# Nanobody changes against an ABM domain-containing protein

The target is an ABM domain-containing protein from Alphaproteobacteria.

Target sequence: MVVVVFEFIVNKNRDKDYFLEVEKLQNEIENAKGFISVARFVNKSTPGYYVSISSWEDEESVNRWHKNSKHIIAQNLGKKEIFSSFRIRVANVIRDYSDKKPREE

Starting nanobody, numbered sequentially along its chain: QVQLQESGGGLVQPGGSLRLSCAASGSISGFESMGWYRQAPGKQRELVAAILRDGSTYYADSVKGRFTISRDNAKNTVYLQMNSLKPEDTAVYYCTAFDFFRGKKYWGQGTQVTVSS

Predicted complex (target, then binder):
Amino acid sequence: MVVVVFEFIVNKNRDKDYFLEVEKLQNEIENAKGFISVARFVNKSTPGYYVSISSWEDEESVNRWHKNSKHIIAQNLGKKEIFSSFRIRVANVIRDYSDKKPREE
Amino acid sequence: QVQLQESGGGLVQPGGSLRLSCAASGSISGFESMGWYRQAPGKQRELVAAILRDGSTYYADSVKGRFTISRDNAKNTVYLQMNSLKPEDTAVYYCTAFDFFRGKKYWGQGTQVTVSS
């Protein structure tokens, strides 16, 4: 399982434009091969600072999705000026457990 | 899980009006947007109108000036007022709700709108 941590800063008064773009993209990501889930968060102390955390079956699935979506990220940073910055980390999950999922030894 | 139930579709003559309603089974205050998609025969679904949490709205160019989206948070209901209807507005109309933070999009079952003489 691979996790993608996508941090980004949305420019002032651009949150609604971003929400609408994400809604449109949601159809594509839900149908992407190897997609498991996504959740999003906003920094309470820093207006416009968002994080998305997505889970994927494998690195191939993430690479395929990035190939399809990298031009959208570039447009949001550039021409559309929705983002002022972003950072992406792609990580293998070493351990995965919760109160609903026992640890693997 | 939120259920969305559309109503108000039907057959209407060109130039006529219809009002679509979408009732949610729970509070709509948690959604970043609610809206309407449509799918004409042989075409892909397209976003027609959306209303965001802050009350701002979006309309597709093909419906601007003719369609109005609104919501009633107390009734957990979103409306689409469709005026000056044209044959090209014929489609199945789907209500949607988007939970941006949970990364979940909800769809109604669809309601048929047919515009013909």

Structures and outcomes alike are computed here; none of them was measured in an experiment.

## CDR2 and CDR3 along the target's helix

**Trial 1** changed two binder residues at once, L52→W/K105→R. In the starting design, the first baseline, L52 in CDR2 packed against the target's K16. K105 in CDR3 formed a salt bridge with E23, hydrogen-bonded to that residue's backbone and to N27, and packed against E23.

The double change scored far below the baseline, which stayed as it was. Neither new side chain was placed with confidence, so there are no new contacts to read. Arginine keeps lysine's positive charge, so charge alone was evidently not enough to hold the score. The larger tryptophan may also have contributed, but the two effects cannot be separated.

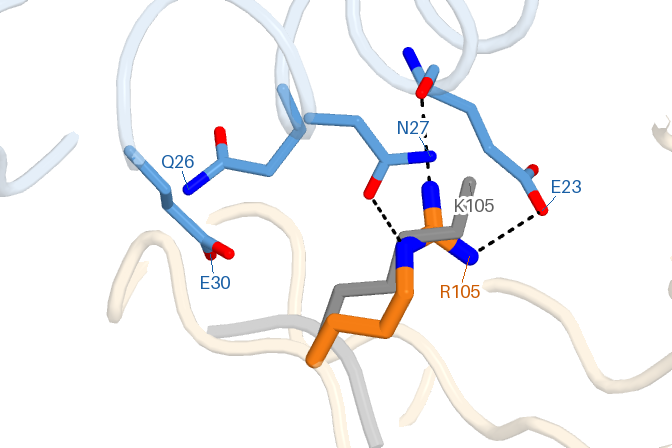
K105→R in the binder, with the old side chain in gray, the new one in orange and target residues E23, Q26, N27 and E30 in blue. Dashes in these pictures mark polar contacts in a single prediction; only those that persist from model to model count as bonds in the text.

Trial 2 made one change, F100→D, in CDR3. F100 packed against the target's Y18, F19, V22, R40 and Y50, and its backbone hydrogen-bonded to R40.

By the score, the aspartate version was inferior, and F100 was kept. D100 gained a salt bridge with R40 and still packed against it, but the other packing and the backbone hydrogen bond were gone. Its neighbor F101 also lost packing on R40 and V42. Y37 and T57 picked up hydrogen bonds to N27 and K16. The likely reason is that a small, charged side chain cannot replace a large apolar ring among F19, V22 and the tyrosines.

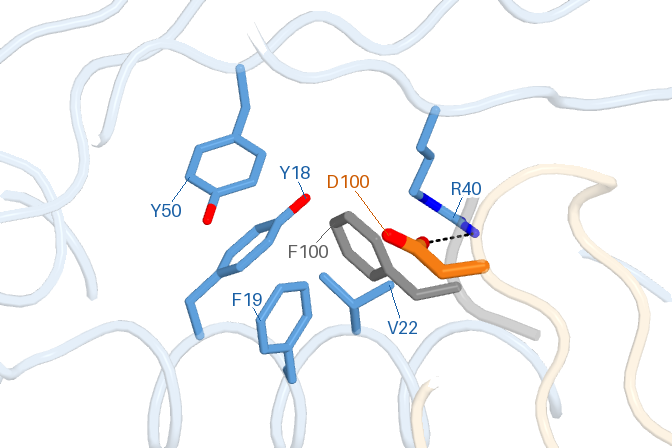
F100→D in the binder, shown with target residues Y18, F19, V22, R40 and Y50.

Trial 3 changed F98→I, also in CDR3. F98 packed against V22, E23 and Q26 on the target's helix.

This change scored above the baseline and was carried forward. I98 kept its packing on E23 and Q26 but gave up V22. Around it, Y37 gained hydrogen bonds to N27 and to the backbone of E23, and L47 began to pack on E23, while K105 lost its packing there. A smaller apolar side chain may have left more room for these neighbors.

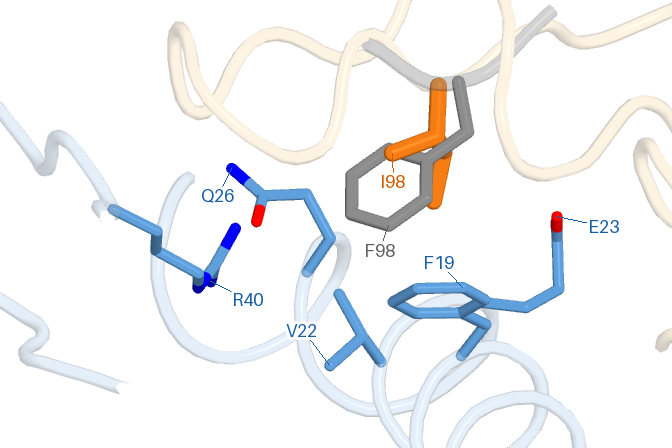
F98→I in the binder, shown with target residues F19, V22, E23, Q26 and R40.

## CDR2 beside K16, and T96 beside E23

Trial 4 changed A50→F in CDR2. With I98 now in the baseline, A50 sat at the margin of the interface, just reaching the target's L20 and E23.

The predicted effect was strongly negative, and A50 stayed. F50 actually packed more, against F19, L20 and E23, and T57 gained a backbone hydrogen bond to K16. In exchange, L47 lost its packing on K24 and L52 lost its packing on K16. The large ring probably crowded its neighbors, a reminder that added contact at one position can be paid for at others.

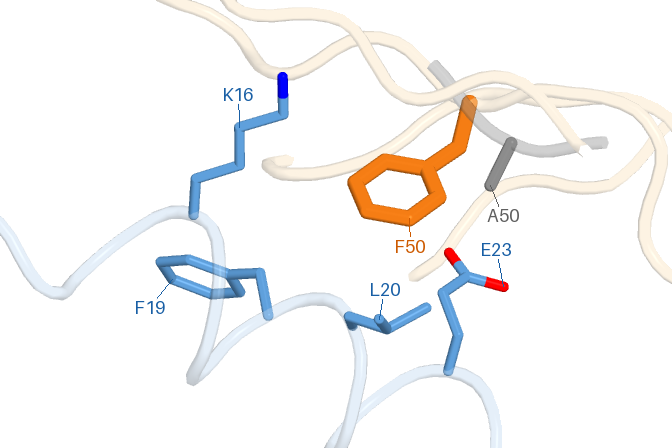
A50→F in the binder, shown with target residues K16, F19, L20 and E23.

Trial 5 paired D54→G in CDR2 with T96→N in CDR3. D54 lay at the edge of the contact with K16, and T96 hydrogen-bonded to E23.

The pair scored far below the baseline and was not kept. The model gave no reliable placement for either new residue. Glycine has no side chain to offer K16, and asparagine is larger than threonine though still polar. Either could have contributed, and this trial cannot say which mattered more.

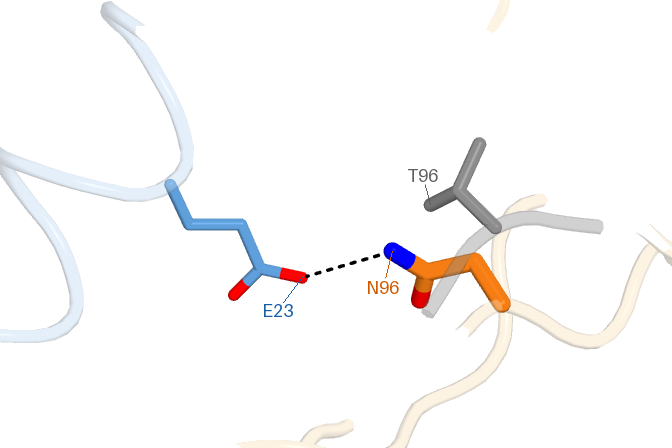
T96→N in the binder, shown with target residue E23.

## CDR3 from E23 to E30

Trial 6 returned to position 98 with I98→L. I98 packed against the target's E23 and Q26.

Leucine was superior by the score and joined the baseline. L98 packed on V22 as well as E23 and Q26, although L47 lost its packing on E23. Isoleucine and leucine are alike in size and greasiness, so the difference probably lies in their shape, with leucine's branching better suited to reaching V22.

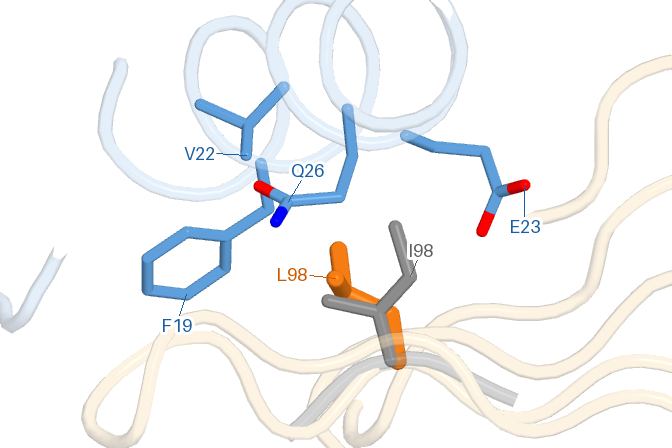
I98→L in the binder, shown with target residues F19, V22, E23 and Q26.

Trial 7 joined S33→H in CDR1 to K105→N in CDR3. S33 hydrogen-bonded to E23 and packed against it. K105 held its salt bridge with E23 and its hydrogen bonds to that residue's backbone and to N27, packed on Q26 and N27, and made a backbone hydrogen bond to E30.

The result fell far below the baseline, so both original residues remained. Neither replacement had a dependable predicted position. Asparagine is uncharged and cannot form a salt bridge with E23, which is a plausible part of the loss, but histidine at 33 may share the blame.

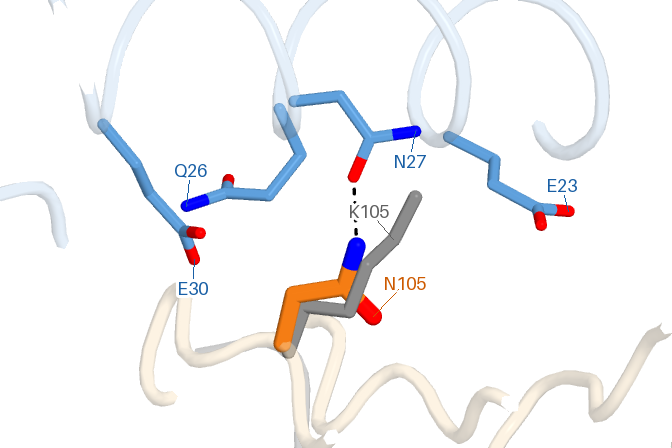
K105→N in the binder, shown with target residues E23, Q26, N27 and E30.

Trial 8 changed K104→R, next door in CDR3. K104 only brushed the target's Q26 and E30.

The score was essentially level with the baseline, and K104 was retained. R104 made the same marginal contacts. That fits a swap between two positively charged side chains at a position with little contact to lose.

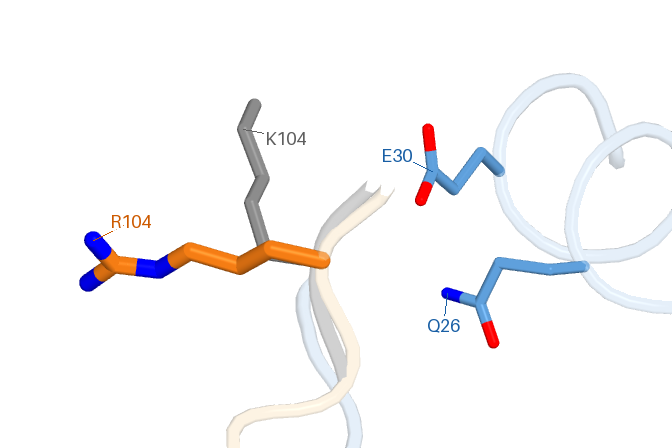
K104→R in the binder, shown with target residues Q26 and E30.

## The aromatic tip of CDR3 and the CDR1 edge

Trial 9 combined F100→Y and R102→F, both in CDR3. F100 still packed among Y18, F19, V22, R40 and Y50, with its backbone hydrogen-bonded to R40. R102 just reached V38.

The combination scored below the baseline and was set aside. Y100 kept all of F100's contacts and added a hydrogen bond to Y18, while F102 stayed at the margin near V38. Elsewhere, L52 gained packing on F19, but L98 lost E23 and F101 lost R40 and Y50. Tyrosine's added hydroxyl may be costly in a largely apolar setting, although F102 could equally be involved.

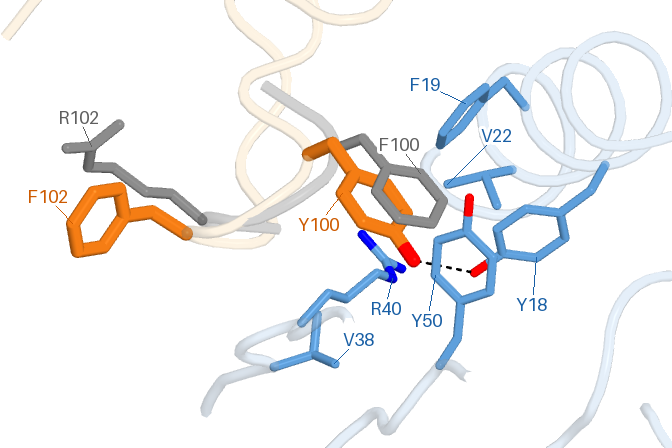
F100→Y/R102→F in the binder, shown with target residues Y18, F19, V22, V38, R40 and Y50.

Trial 10 changed E32→Y in CDR1. E32 packed against the target's F19.

Tyrosine was inferior by the score, and E32 stayed. Y32 packed on F19 just as E32 had, so the direct contact does not explain the drop. The losses were in CDR3, where L98 no longer packed on E23 and F101 no longer packed on R40 and F41. The bulkier ring may have disturbed that loop.

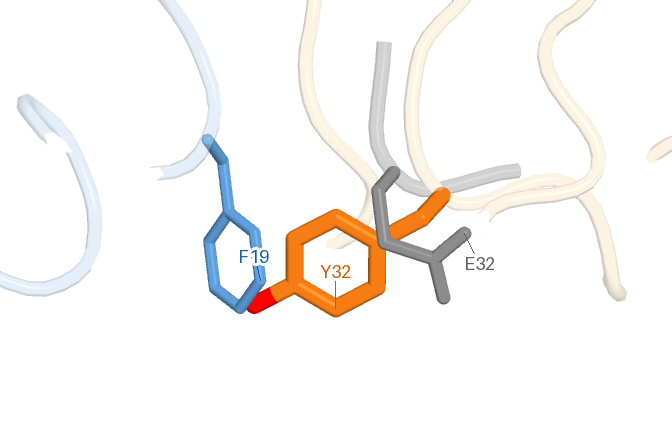
E32→Y in the binder, shown with target residue F19.

Trial 11 changed T96→G in CDR3. In this baseline T96 made only a marginal contact with E23.

The predicted effect was negative, and T96 was kept. G96 had no lasting contact with the target. F101 also lost its packing on Y50, and K105 lost both its hydrogen bond to N27 and its packing there. Glycine is the most flexible residue, so a less settled CDR3 is one possible reason.

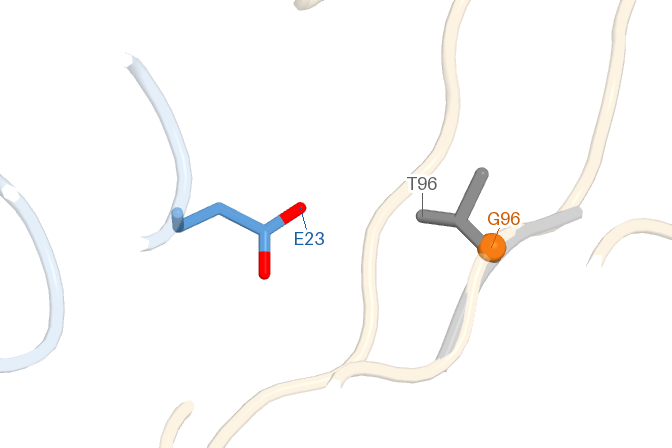
T96→G in the binder, shown with target residue E23.

Trial 12 coupled S33→Y in CDR1 with R102→G in CDR3. S33 hydrogen-bonded to E23 and packed on it, while R102 only approached V38.

The pair scored far below the baseline and went no further. Y33 kept the hydrogen bond to E23 and packed on both L20 and E23, and K105 gained packing on E23. However, Y37 lost its hydrogen bond to the backbone of E23, L47 lost K24 and F101 lost Y50. G102 remained at the margin near V38. Tyrosine's bulk may have displaced its neighbors, but the glycine cannot be ruled out as a cause.

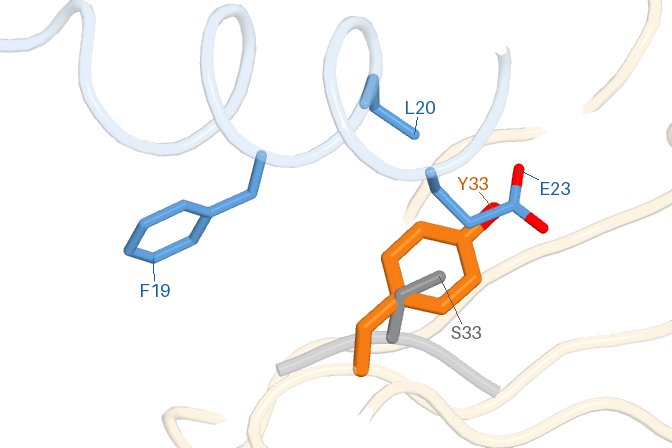
S33→Y in the binder, shown with target residues F19, L20 and E23.

Trial 13 changed L98→Y in CDR3. L98 packed against V22, E23 and Q26.

Tyrosine scored far below the baseline, so L98 held its place. Y98 kept all that packing and added hydrogen bonds to Q26 and R40. Meanwhile, Y37 lost its hydrogen bonds to E23, including the one to its backbone, and K105 lost its packing on N27. A larger, more polar side chain seems to fit poorly where a compact apolar one had served, whatever hydrogen bonds it adds.

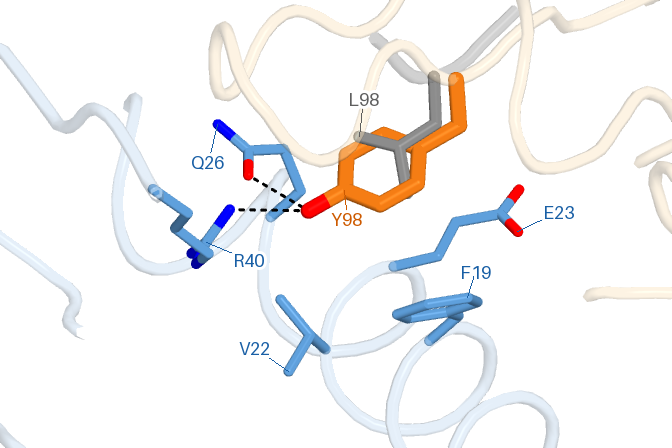
L98→Y in the binder, shown with target residues F19, V22, E23, Q26 and R40.

## CDR2 over K16

Trial 14 made two CDR2 changes together, L52→A/D54→M. L52 packed against K16, and D54 sat at the edge of the same lysine.

The pair scored above the baseline, and both changes were carried forward. A52 packed on K16 and L20, and M54 packed on K16. S56 gained packing on K16 and a hydrogen bond to D17, and T96 gained one to E23. Y58 lost its packing on L20, and L98 lost E23. Methionine is long, flexible and apolar, so it may lie well against the hydrocarbon part of lysine. No trial separated its share from alanine's.

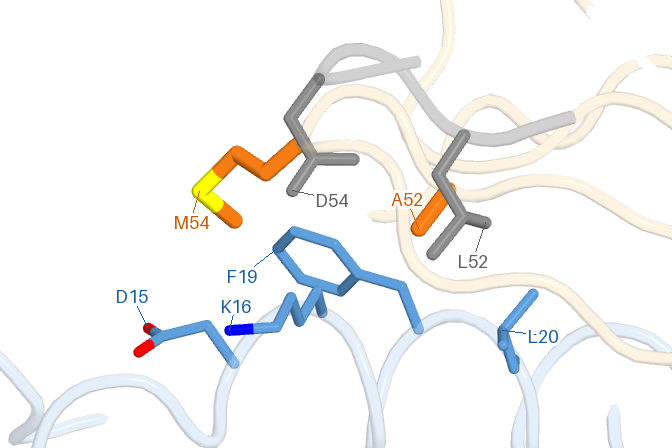
L52→A/D54→M in the binder, shown with target residues D15, K16, F19 and L20.

## G103 and F100 in CDR3

Trial 15 changed G103→N. G103 made a backbone hydrogen bond to the target's Q26.

The predicted effect was strongly negative, and the glycine stayed. N103 hydrogen-bonded to E30 and R40 and packed on V38 and R40, but the backbone hydrogen bond to Q26 was gone. Y58 gained packing on K24 and L98 on E23, while Y37 lost its hydrogen bond to N27, L47 its packing on K24 and T96 its hydrogen bond to E23. The new side chain probably needed space that this spot does not offer.

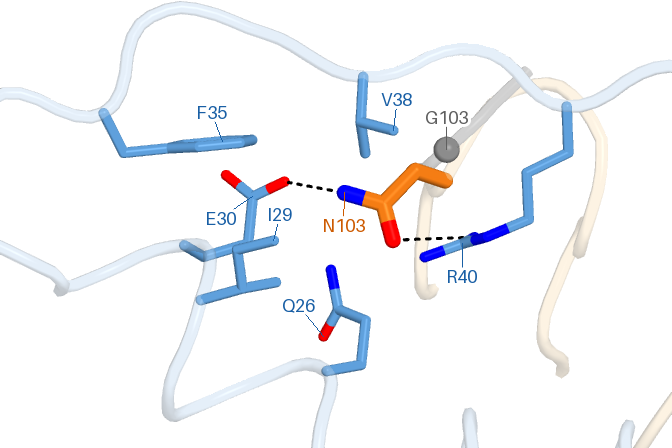
G103→N in the binder, shown with target residues Q26, I29, E30, F35, V38 and R40.

Trial 16 tried a smaller addition at the same position, G103→A. The baseline was unchanged, with G103 hydrogen-bonded to Q26 through its backbone.

Alanine also scored below the baseline, though not by the wide margin seen with asparagine, and G103 was kept. A103 preserved the hydrogen bond to Q26 and packed on V38, but K105 lost its backbone hydrogen bond to E30. Even one methyl group appears to be unwelcome here.

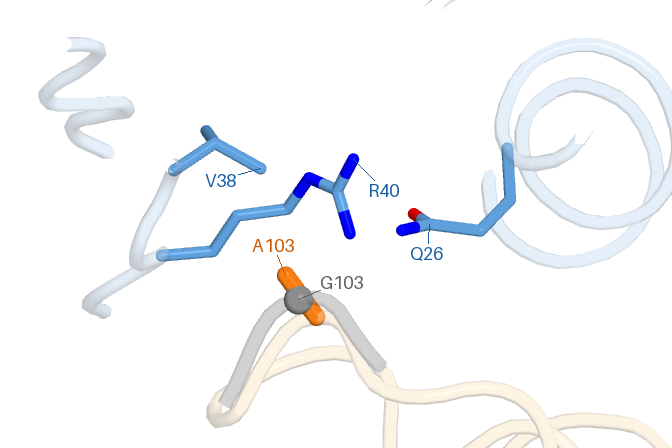
G103→A in the binder, shown with target residues Q26, V38 and R40.

Trial 17 changed F100→H. F100 packed against Y18, F19, V22, R40 and Y50 and made its backbone hydrogen bond to R40.

Histidine scored far below the baseline, and F100 remained. H100 kept the backbone hydrogen bond, gained another hydrogen bond to Y18 and held most of the packing, but lost Y50. L98 gained packing on E23. Histidine's ring is smaller and more polar than phenylalanine's, which probably suits these largely apolar surroundings less well.

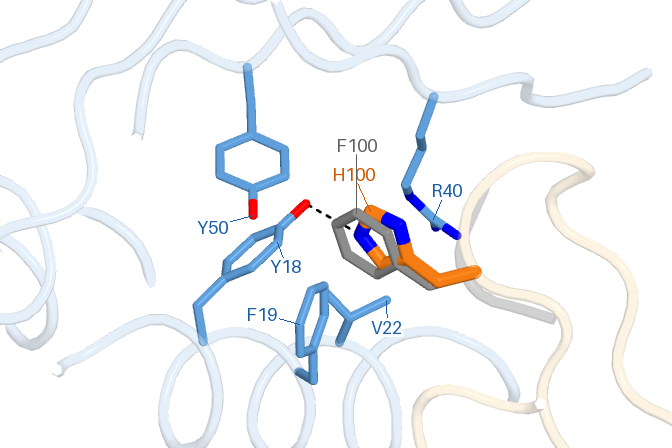
F100→H in the binder, shown with target residues Y18, F19, V22, R40 and Y50.

## S56 in CDR2 and F101 in CDR3

Trial 18 changed S56→I in CDR2. S56 packed on K16 and L20 and hydrogen-bonded to D17.

Isoleucine was far inferior by the score, and S56 was kept. I56 still packed on K16 but lost L20 and the hydrogen bond to D17. Y37 gained packing on N27, and Y58 on K24. Isoleucine's side chain cannot hydrogen-bond, so the lost link to D17 is a likely part of the cost.

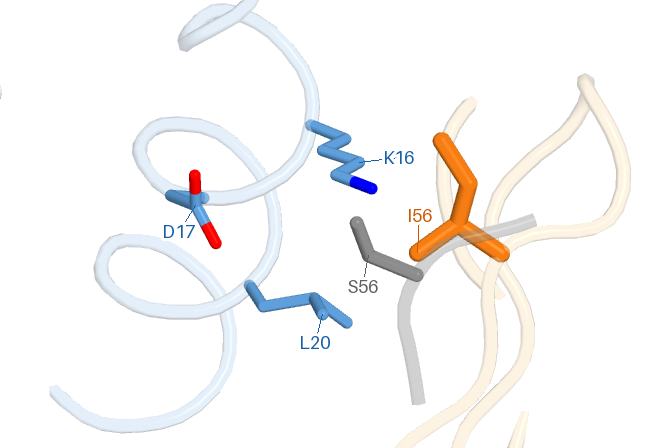
S56→I in the binder, shown with target residues K16, D17 and L20.

Trial 19 combined M54→D in CDR2 with F101→V in CDR3. M54 packed on K16. F101 packed on R40, F41, V42 and Y50, and its backbone hydrogen-bonded to the backbone of R40.

The pair scored far below the baseline and was not adopted. The model placed neither new residue with confidence. Valine is smaller than phenylalanine and has no ring, so it could cover less of the surface F101 had covered. Aspartate also removed the apolar side chain beside K16, and the two effects remain entangled.

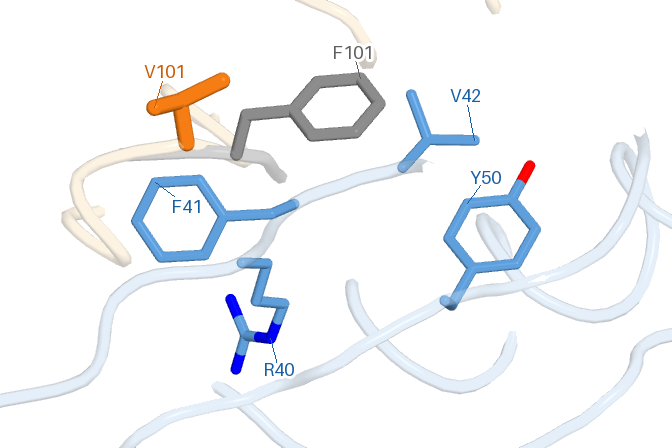
F101→V in the binder, shown with target residues R40, F41, V42 and Y50.

The best design overall was therefore the baseline set in trial 14. It differs from the start by F98→L, L52→A and D54→M, and it scored far above the starting design.

Final design: QVQLQESGGGLVQPGGSLRLSCAASGSISGFESMGWYRQAPGKQRELVAAIARMGSTYYADSVKGRFTISRDNAKNTVYLQMNSLKPEDTAVYYCTALDFFRGKKYWGQGTQVTVSS

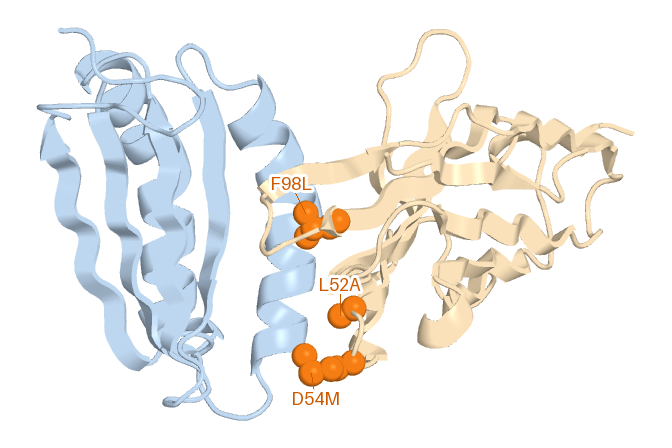
The whole final complex, with the target in pale blue, the binder in pale orange and the side chains that differ from the start as orange spheres.

## What this target wants from a binder

The predictions favor an apolar, aromatic tip on CDR3. F100 sits among the target's Y18, F19, V22, R40 and Y50, and phenylalanine outscored aspartate and histidine there. Tyrosine also lost, but only alongside a change at R102. F101 covers R40, F41, V42 and Y50. Keeping an aromatic residue there is sensible, though valine was tried only together with a change at 54.

Position 98, facing V22 and Q26, favors a compact apolar side chain. Leucine did better than isoleucine, which did better than phenylalanine, and tyrosine failed despite its added hydrogen bonds. At 103, glycine is favored, since both alanine and asparagine lowered the score.

Near E23 the predictions favor a positive charge at 105. Lysine is the safest choice, although arginine and asparagine were each tested only in pairs. T96 did better than glycine, while the case against asparagine there is shared with D54→G. S33 is worth keeping, with similar doubt, because histidine and tyrosine also came with partners.

In CDR2, alanine at 52 with methionine at 54 is favored beside K16, as a pair whose shares are unknown. Serine at 56, which reaches D17, is preferred to isoleucine, and a small residue at 50 to phenylalanine. In CDR1, E32 is preferred to tyrosine. K104 tolerated arginine, so it is a freer position.

The main things to avoid are bulk at 50 and 103, polar or charged replacements for F100, and judging a change by its own new contacts alone. Several changes gained contacts where they were made and still scored lower, often as neighboring residues lost theirs.